# Fitting a nanobody to the helices of SprT

A phenylalanine on a protein's surface offers a partner a broad, oily ring to cover. Protein SprT from Pseudomonas fluorescens, the target here, carries such rings on its helices, among leucines and charged residues.

The target sequence is: MPEQLNTRVEDCFQLAESFFKRPFKRPVVSLKLRGQKAGVAHLHENLLRFNPQLYRENTEHFLKQTVAHEVAHLIAHQLFGDRIQPHGEEWQLIMRGVYELPPDRCHTYEVKRRSVTRYIYKCPCADSDFPFSAQRHSLVRQGRRYLCRRCRNTLVFSGEMRVE

The binder is a nanobody that starts as: EVQLVESGGGLVQPGGSLRLSCAASGRTLSDYFVAWYRQAPGKGRELVAGILPIGPPFYADSVKGRFTISRDNAKNTLYLQMNSLRPEDTAVYYCVASEDFVALYRGYIDDPGTYWGQGTLVTVSS

Predicted complex (target, then binder):
């Protein structure tokens, strides 16, 4: 499953490189996305997150259209920077011209210009994640403790980091 | 480097048509991203139409449905068919070729890989 997704992402980048006659930086691709969003493009981090459940539900559409939609945001950012509308003329030109797809806007796609790293903490309650900011994580490393409001045990860093 | 020479401008009545040509020499036009720009009196240069390698051409909103850009690689020539002309279409029309799509799209005059023709005047008036 991840191989087809990664292959389509690479294909979309190669199409853009051929079209614009310049290299583009390849993103990190993640399947850590849940809920109603199909994909999120993090422009400054050059990161794509795709929803594996929605991918499984309609794989052909996802590979054809969803990937191109999100890659087009990264291409538009690398070409034009931050001073464009996310679904503006620049993005639409890429969708129509490079990918030969309609530039349809959909609420299941999301673009984040800035993202933050969350440090995942847990407690013995075990059924909840507690995402800490980098600042709070640093305070814990300096000796600060934070308690779970439900079980009153100290929250402990899991070792997992997530980009949101 | 490529040399660009526009022709086909002139005086035309509102509702009329003109066909602009841009003959390229020195290099093959297919090696470049290409567009038409225009500059009305007292205004800056604005993008009119451009050609994409794949997919449809792109147009400024003000000319969509009235103007058609095309390229004949065998003749090394870029064209702009202008129909249903309006007085606000009065401008000097420039052929542009660039090695860099962003330079073409933004209309950079001093970009070292971007080449402009001399322009051809189109006047639309009664």

All structures and binding effects described here are computed, and none is measured at the bench. Numbering runs sequentially along each chain rather than by an antibody scheme, and CDR1 to CDR3 are the nanobody's binding loops. Each design makes swaps in the current lead, the best nanobody so far.

## Design 1: Ile54 to Ser and Glu99 to Asp

Ile54 in CDR2 becomes small and polar, while Glu99 in CDR3 shortens but keeps its charge. Neither old residue has an assignable contact, because the starting nanobody cannot be placed reliably on SprT. The pair is expected to make no difference. Placement stays uncertain, and the start remains the current lead.

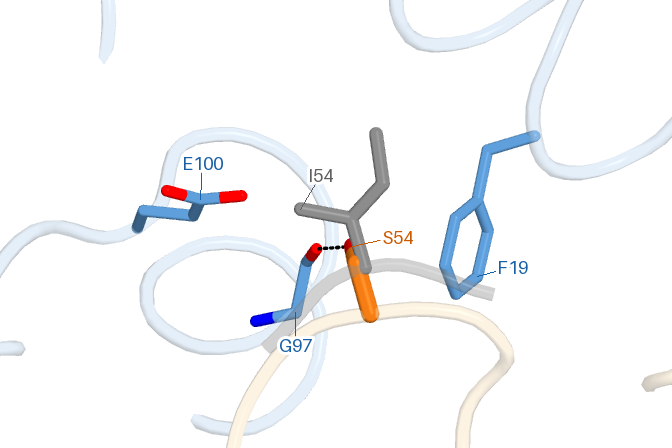
The Ile54 to Ser swap is shown with the old side chain in gray, the new one in orange, and target Phe19, Gly97 and Glu100 in blue. Here and below, any dashes link polar atoms that lie close in one sampled model; the text counts only contacts that most of the models share.

## Design 2: Glu99 to Asp

Glu99, with no known partner, now shortens on its own. Predicted binding is just as poor as before. No dependable interface emerges, and the swap is dropped.

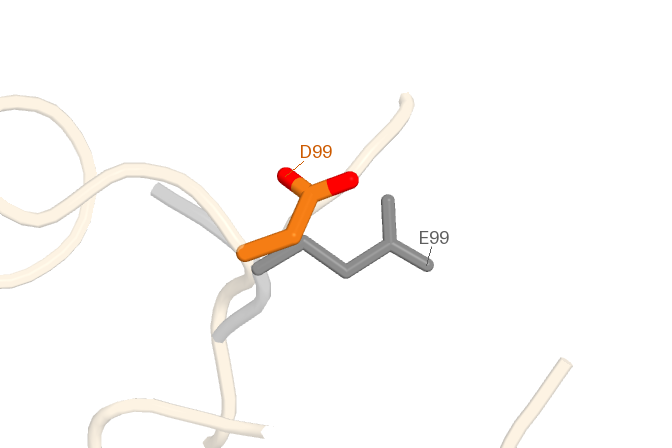
The Glu99 to Asp swap appears with no target residue close enough to draw.

## Design 3: Phe101 to Trp and Arg106 to Asp

In CDR3, whose contacts are undefined, a ring grows and a positive charge turns negative. These swaps are expected neither to help nor to hurt. The nanobody still finds no settled position, so neither is kept.

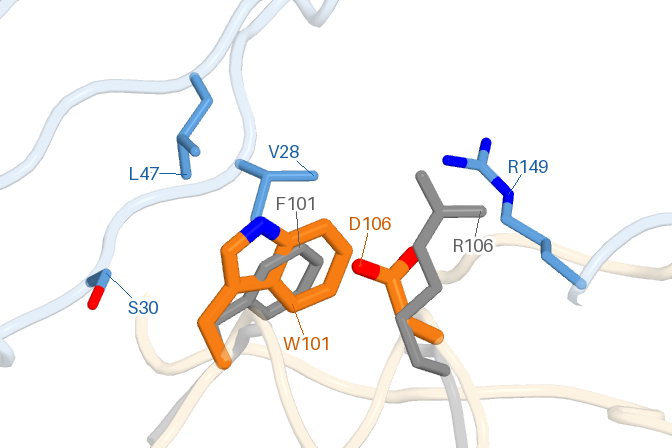
Phe101 to Trp and Arg106 to Asp appear with target Val28, Ser30, Leu47 and Arg149, the old binder overlaid on the new pose.

## Design 4: Phe58 to Tyr

Phe58 in CDR2, which has no established contact, gains a hydroxyl. The prediction remains equally poor. Without a trustworthy placement the hydroxyl cannot be interpreted, and the current lead stands.

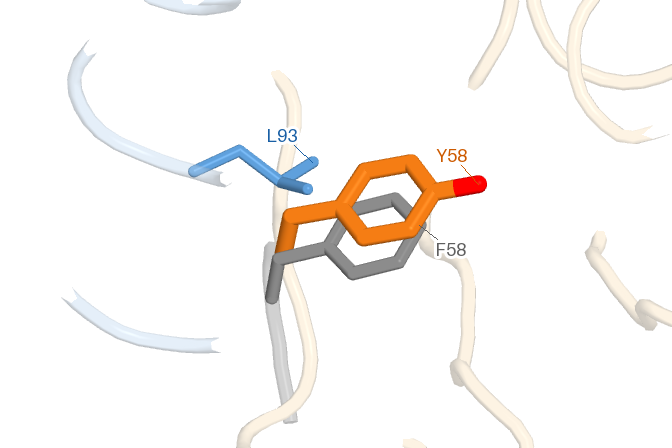
Phe58 to Tyr is drawn beside target Leu93.

## Design 5: Leu52 to Ile and Tyr105 to Leu

The branch point of Leu52 in CDR2 moves, and Tyr105 in CDR3 loses its ring. Neither has an identifiable partner in the current lead. No change in binding is expected. The binding position is still unresolved, and both swaps are set aside.

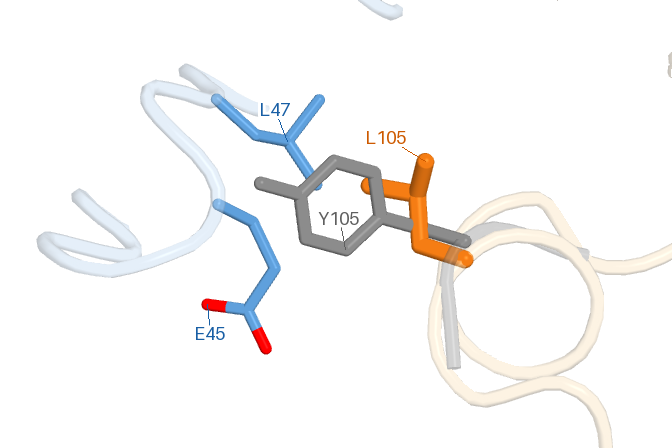
Tyr105 to Leu appears with target Glu45 and Leu47, the old binder overlaid on the new pose.

## Design 6: Ile54 to Ser and Tyr108 to Ser

Serine replaces both Ile54 in CDR2 and Tyr108 in CDR3, bulky residues with undefined contacts. Together the swaps are expected to help, and this design becomes the current lead.

The nanobody now takes a definite position. Its Ser54 hydrogen bonds to the backbone of target Gly97, while Ser108 makes no lasting contact. Shedding bulk may let the loops approach the helices. Ser54 brought no gain in design 1, however, and Ser108 is untested alone, so the credit belongs to the pair.

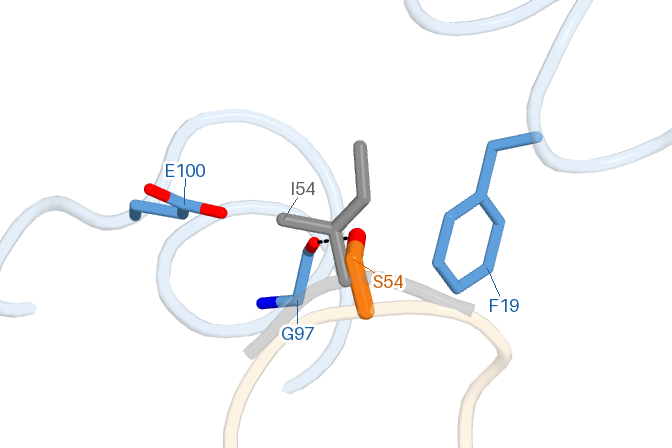
Ile54 to Ser is shown with target Phe19, Gly97 and Glu100.

## Design 7: Glu99 to Asp and Asp111 to His

In CDR3, Glu99 shortens and Asp111 gives way to a mostly neutral ring. Neither acid touches SprT consistently. The combination is expected to help, and both swaps carry forward.

The new residues also lack steady partners, and binder Phe33 loses its contact with target Lys21. The contacts do not explain this gain.

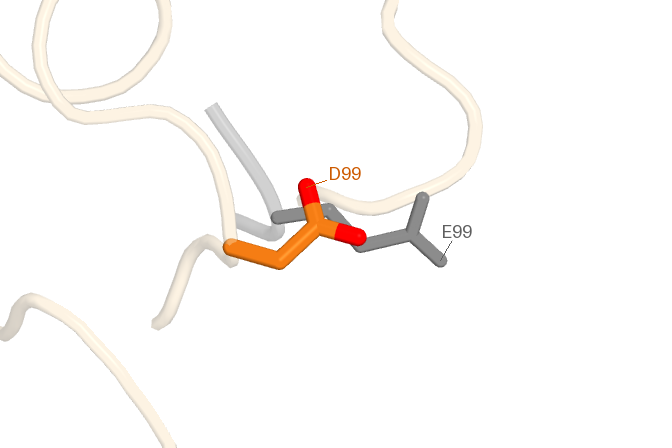
Glu99 to Asp is shown with no target residue within drawing range.

## Design 8: Phe58 to Tyr

Phe58 in CDR2, now resting against target Leu93, again gains a hydroxyl. This time the swap is expected to help, and it joins the current lead.

Tyr58 lies against the same leucine and adds no hydrogen bond to the target. Its polar tip may suit a partly exposed position while the ring preserves the hydrophobic contact. The same swap did nothing in design 4, which suggests that such a refinement counts only once an interface exists.

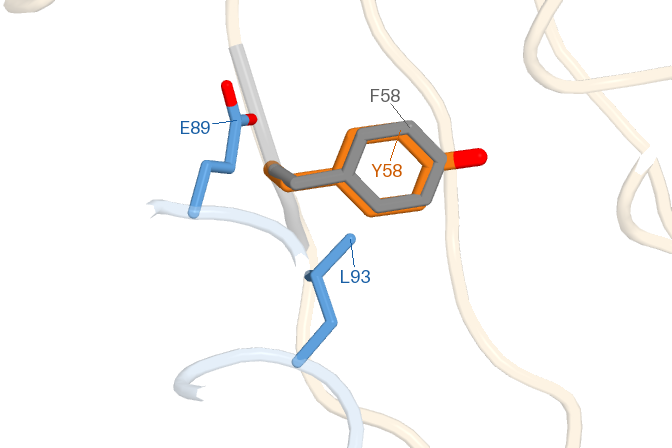
Phe58 to Tyr is drawn with target Glu89 and Leu93.

## Design 9: Pro57 to Thr and Gly113 to Ser

Rigid Pro57 in CDR2 and flexible Gly113 in CDR3, both without a regular target partner, become small hydroxyl-bearing residues. The pair is expected to help slightly and is kept.

The backbone of Thr57 hydrogen bonds to target Arg96, and binder Phe33 gains contact with target Phe20. Ser113 finds no stable partner. Proline restricts the backbone and lacks an amide hydrogen, so its removal plausibly permits the new bond, although Ser113 may share in the small gain.

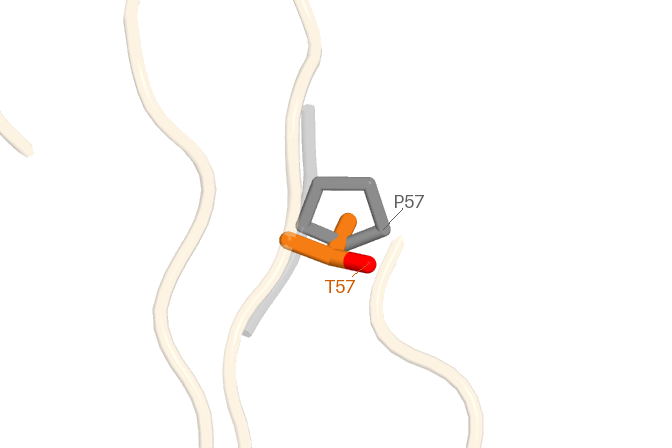
Pro57 to Thr appears with no target residue near enough to include.

## Design 10: Asp99 to Lys and Phe101 to Val

In CDR3, Asp99 only grazes target Lys21, whereas Phe101 nestles against target Phe20 and Phe80. One swap reverses a charge, and the other removes a ring. They are expected to hurt badly and are discarded.

The nanobody can no longer be placed with confidence. Valine is probably too short to bridge the target's rings, and Lys99 may repel target Lys21. Either or both could be responsible.

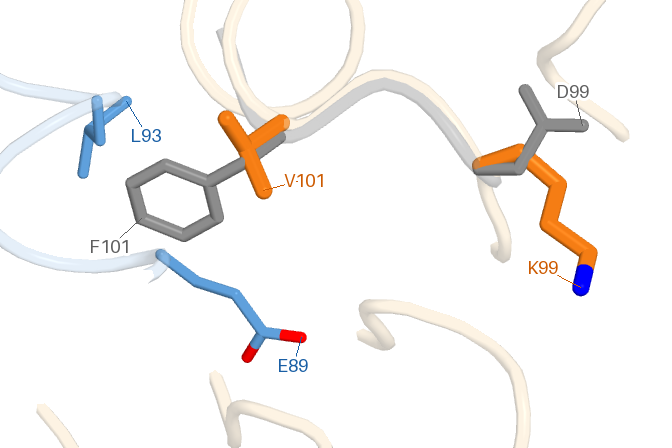
Phe101 to Val and Asp99 to Lys appear with target Glu89 and Leu93, the old binder overlaid on the new pose.

## Design 11: Thr57 to Gln

Thr57 in CDR2, whose backbone bonds to target Arg96, takes a longer polar side chain. Binding is expected to stay about the same, so the current lead retains threonine.

Gln57 keeps the bond, as suits an interaction made by the main chain. Elsewhere, binder Asp99 forms a salt bridge with target Lys21, and binder Ser54 settles against target Gly97. However, binder Val102 and Arg106 lose their packing against target Phe80, and binder Asp61 nears the like-charged target Glu89. These shifts may cancel.

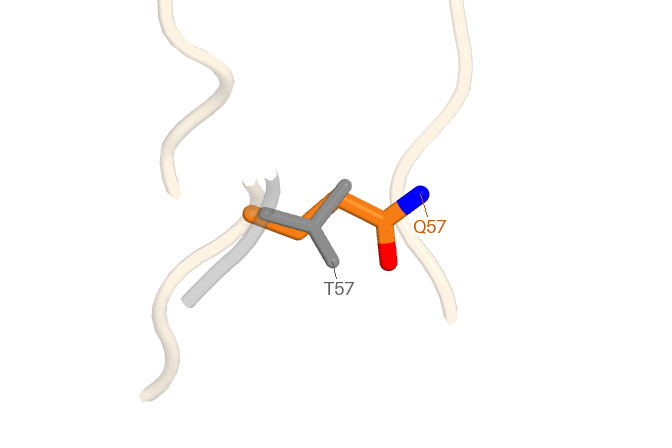
Thr57 to Gln is shown without target residues, none being close enough.

## Design 12: Ser54 to Lys and Tyr59 to Arg

Long, positive side chains replace two CDR2 residues: Ser54, bonded to the backbone of target Gly97, and Tyr59, which just brushes target Glu89. The swaps are expected to hurt, and neither is retained.

Lys54 trades the hydrogen bond for a salt bridge with target Glu100, while Arg59 only skims target Glu89, which binder Asp61 again approaches. In CDR1, Asp31 loses its backbone bond to target Lys21, and Phe33 leaves target Phe19 and Phe20. A new charge pair, often worth little when exposed to water, apparently cannot repay these losses.

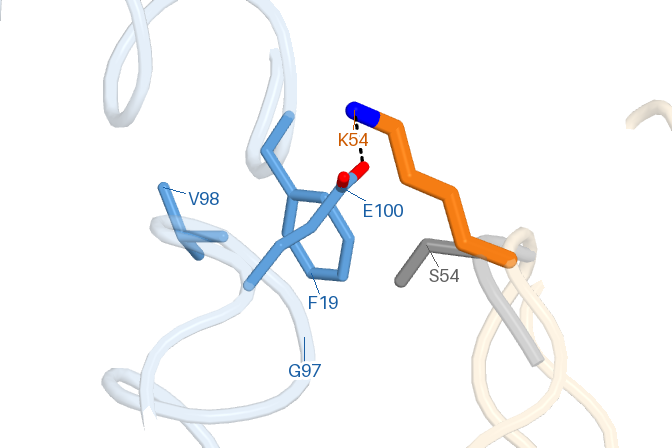
Ser54 to Lys is drawn with target Phe19, Gly97, Val98 and Glu100.

## Design 13: Phe33 to Val and Pro56 to Tyr

Phe33 in CDR1 covers target Phe19 and Phe20, and Pro56 in CDR2 fits against target Arg96 and Gly97. Shrinking the first and enlarging the second is expected to hurt greatly, leaving the current lead unchanged.

Val33 has no steady hold on SprT. Tyr56 keeps proline's partners and adds target Leu93, while binder Leu52 reaches target Gly97 and binder Phe101 reaches target Phe19. Yet binder Pro53 leaves that phenylalanine, and the backbone bonds from binder Asp31 and Thr57 disappear. The missing ring may leave a gap, and the tyrosine may displace CDR2, but their effects cannot be separated.

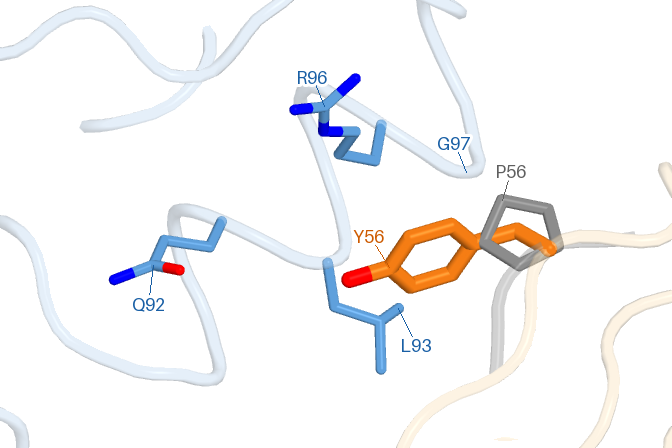
Pro56 to Tyr is shown with target Gln92, Leu93, Arg96 and Gly97.

## Design 14: Leu52 to Phe and Ser54 to Lys

Both swaps add bulk to CDR2, where Leu52 touches target Phe19 and Leu93 and Ser54 bonds to target Gly97. This design is expected to hurt binding severely and is not adopted.

Phe52 extends its contacts to target Gly97, and Lys54 again pairs with target Glu100. Meanwhile, binder Pro56 loses target Arg96 and Gly97, binder Phe33 loses target Phe20, and binder Asp61 nears target Glu89. Crowding is a likely cause. Both designs containing Lys54 fare worse, but each includes another swap, so lysine is only a suspect.

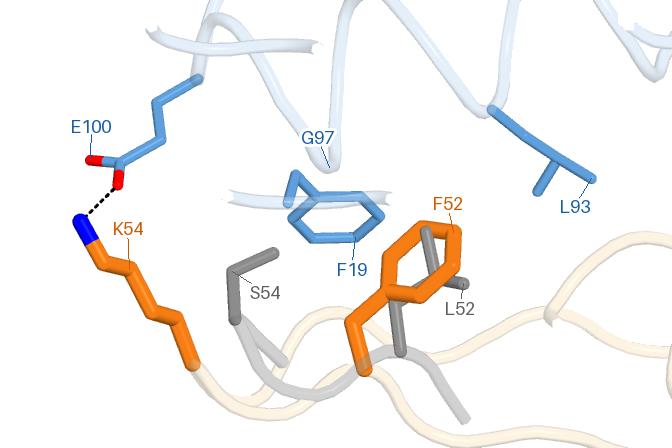
Leu52 to Phe and Ser54 to Lys appear with target Phe19, Leu93, Gly97 and Glu100.

## The resulting nanobody

Design 9 is the best overall and is predicted to bind far better than the start. It carries Ile54 to Ser, Pro57 to Thr, Phe58 to Tyr, Glu99 to Asp, Tyr108 to Ser, Asp111 to His and Gly113 to Ser.

Its sequence is: EVQLVESGGGLVQPGGSLRLSCAASGRTLSDYFVAWYRQAPGKGRELVAGILPSGPTYYADSVKGRFTISRDNAKNTLYLQMNSLRPEDTAVYYCVASDDFVALYRGSIDHPSTYWGQGTLVTVSS

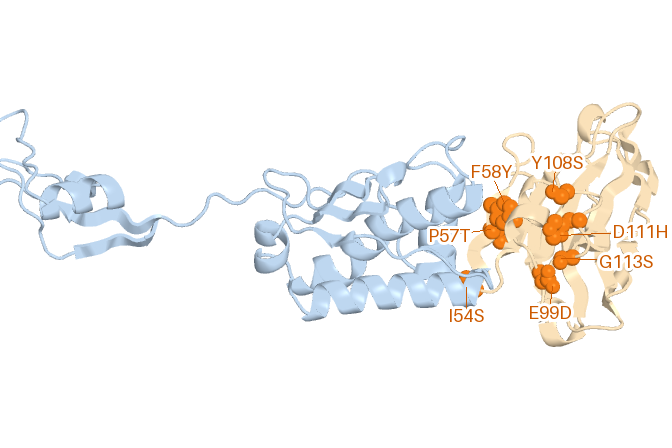
The whole final complex shows the target in pale blue and the binder in pale orange, with side chains that differ from the start as orange spheres.

## What SprT wants from a binder

The predictions favor hydrophobic cover for the target's phenylalanines, with binder Phe33 on target Phe19 and Phe20, and binder Phe101 on target Phe20 and Phe80. The rest of the CDR3 contact surrounds target Phe80: binder Val102 touches it and target Leu79, and binder Arg106 lies against it and bonds to its backbone. Binder Tyr105 spans target Phe80, Glu90 and Leu93, hydrogen bonding to the glutamate.

In CDR2, they favor a compact fit. Binder Leu52 and Pro53 meet target Phe19, a small polar Ser54 bonds to target Gly97, Pro56 rests on target Arg96 and Gly97, and Tyr58 covers target Leu93. At binder position 57, either threonine or glutamine supports the backbone bond to target Arg96, while in CDR1 the backbone of Asp31 holds target Lys21.

The predictions disfavor designs that cut binder ring 33 or 101 down to valine, or that add bulk at 52, 54 or 56, although each warning rests on paired swaps. In these models, an added salt bridge or a broader contact does not make up for disturbing the packing and backbone bonds already in place.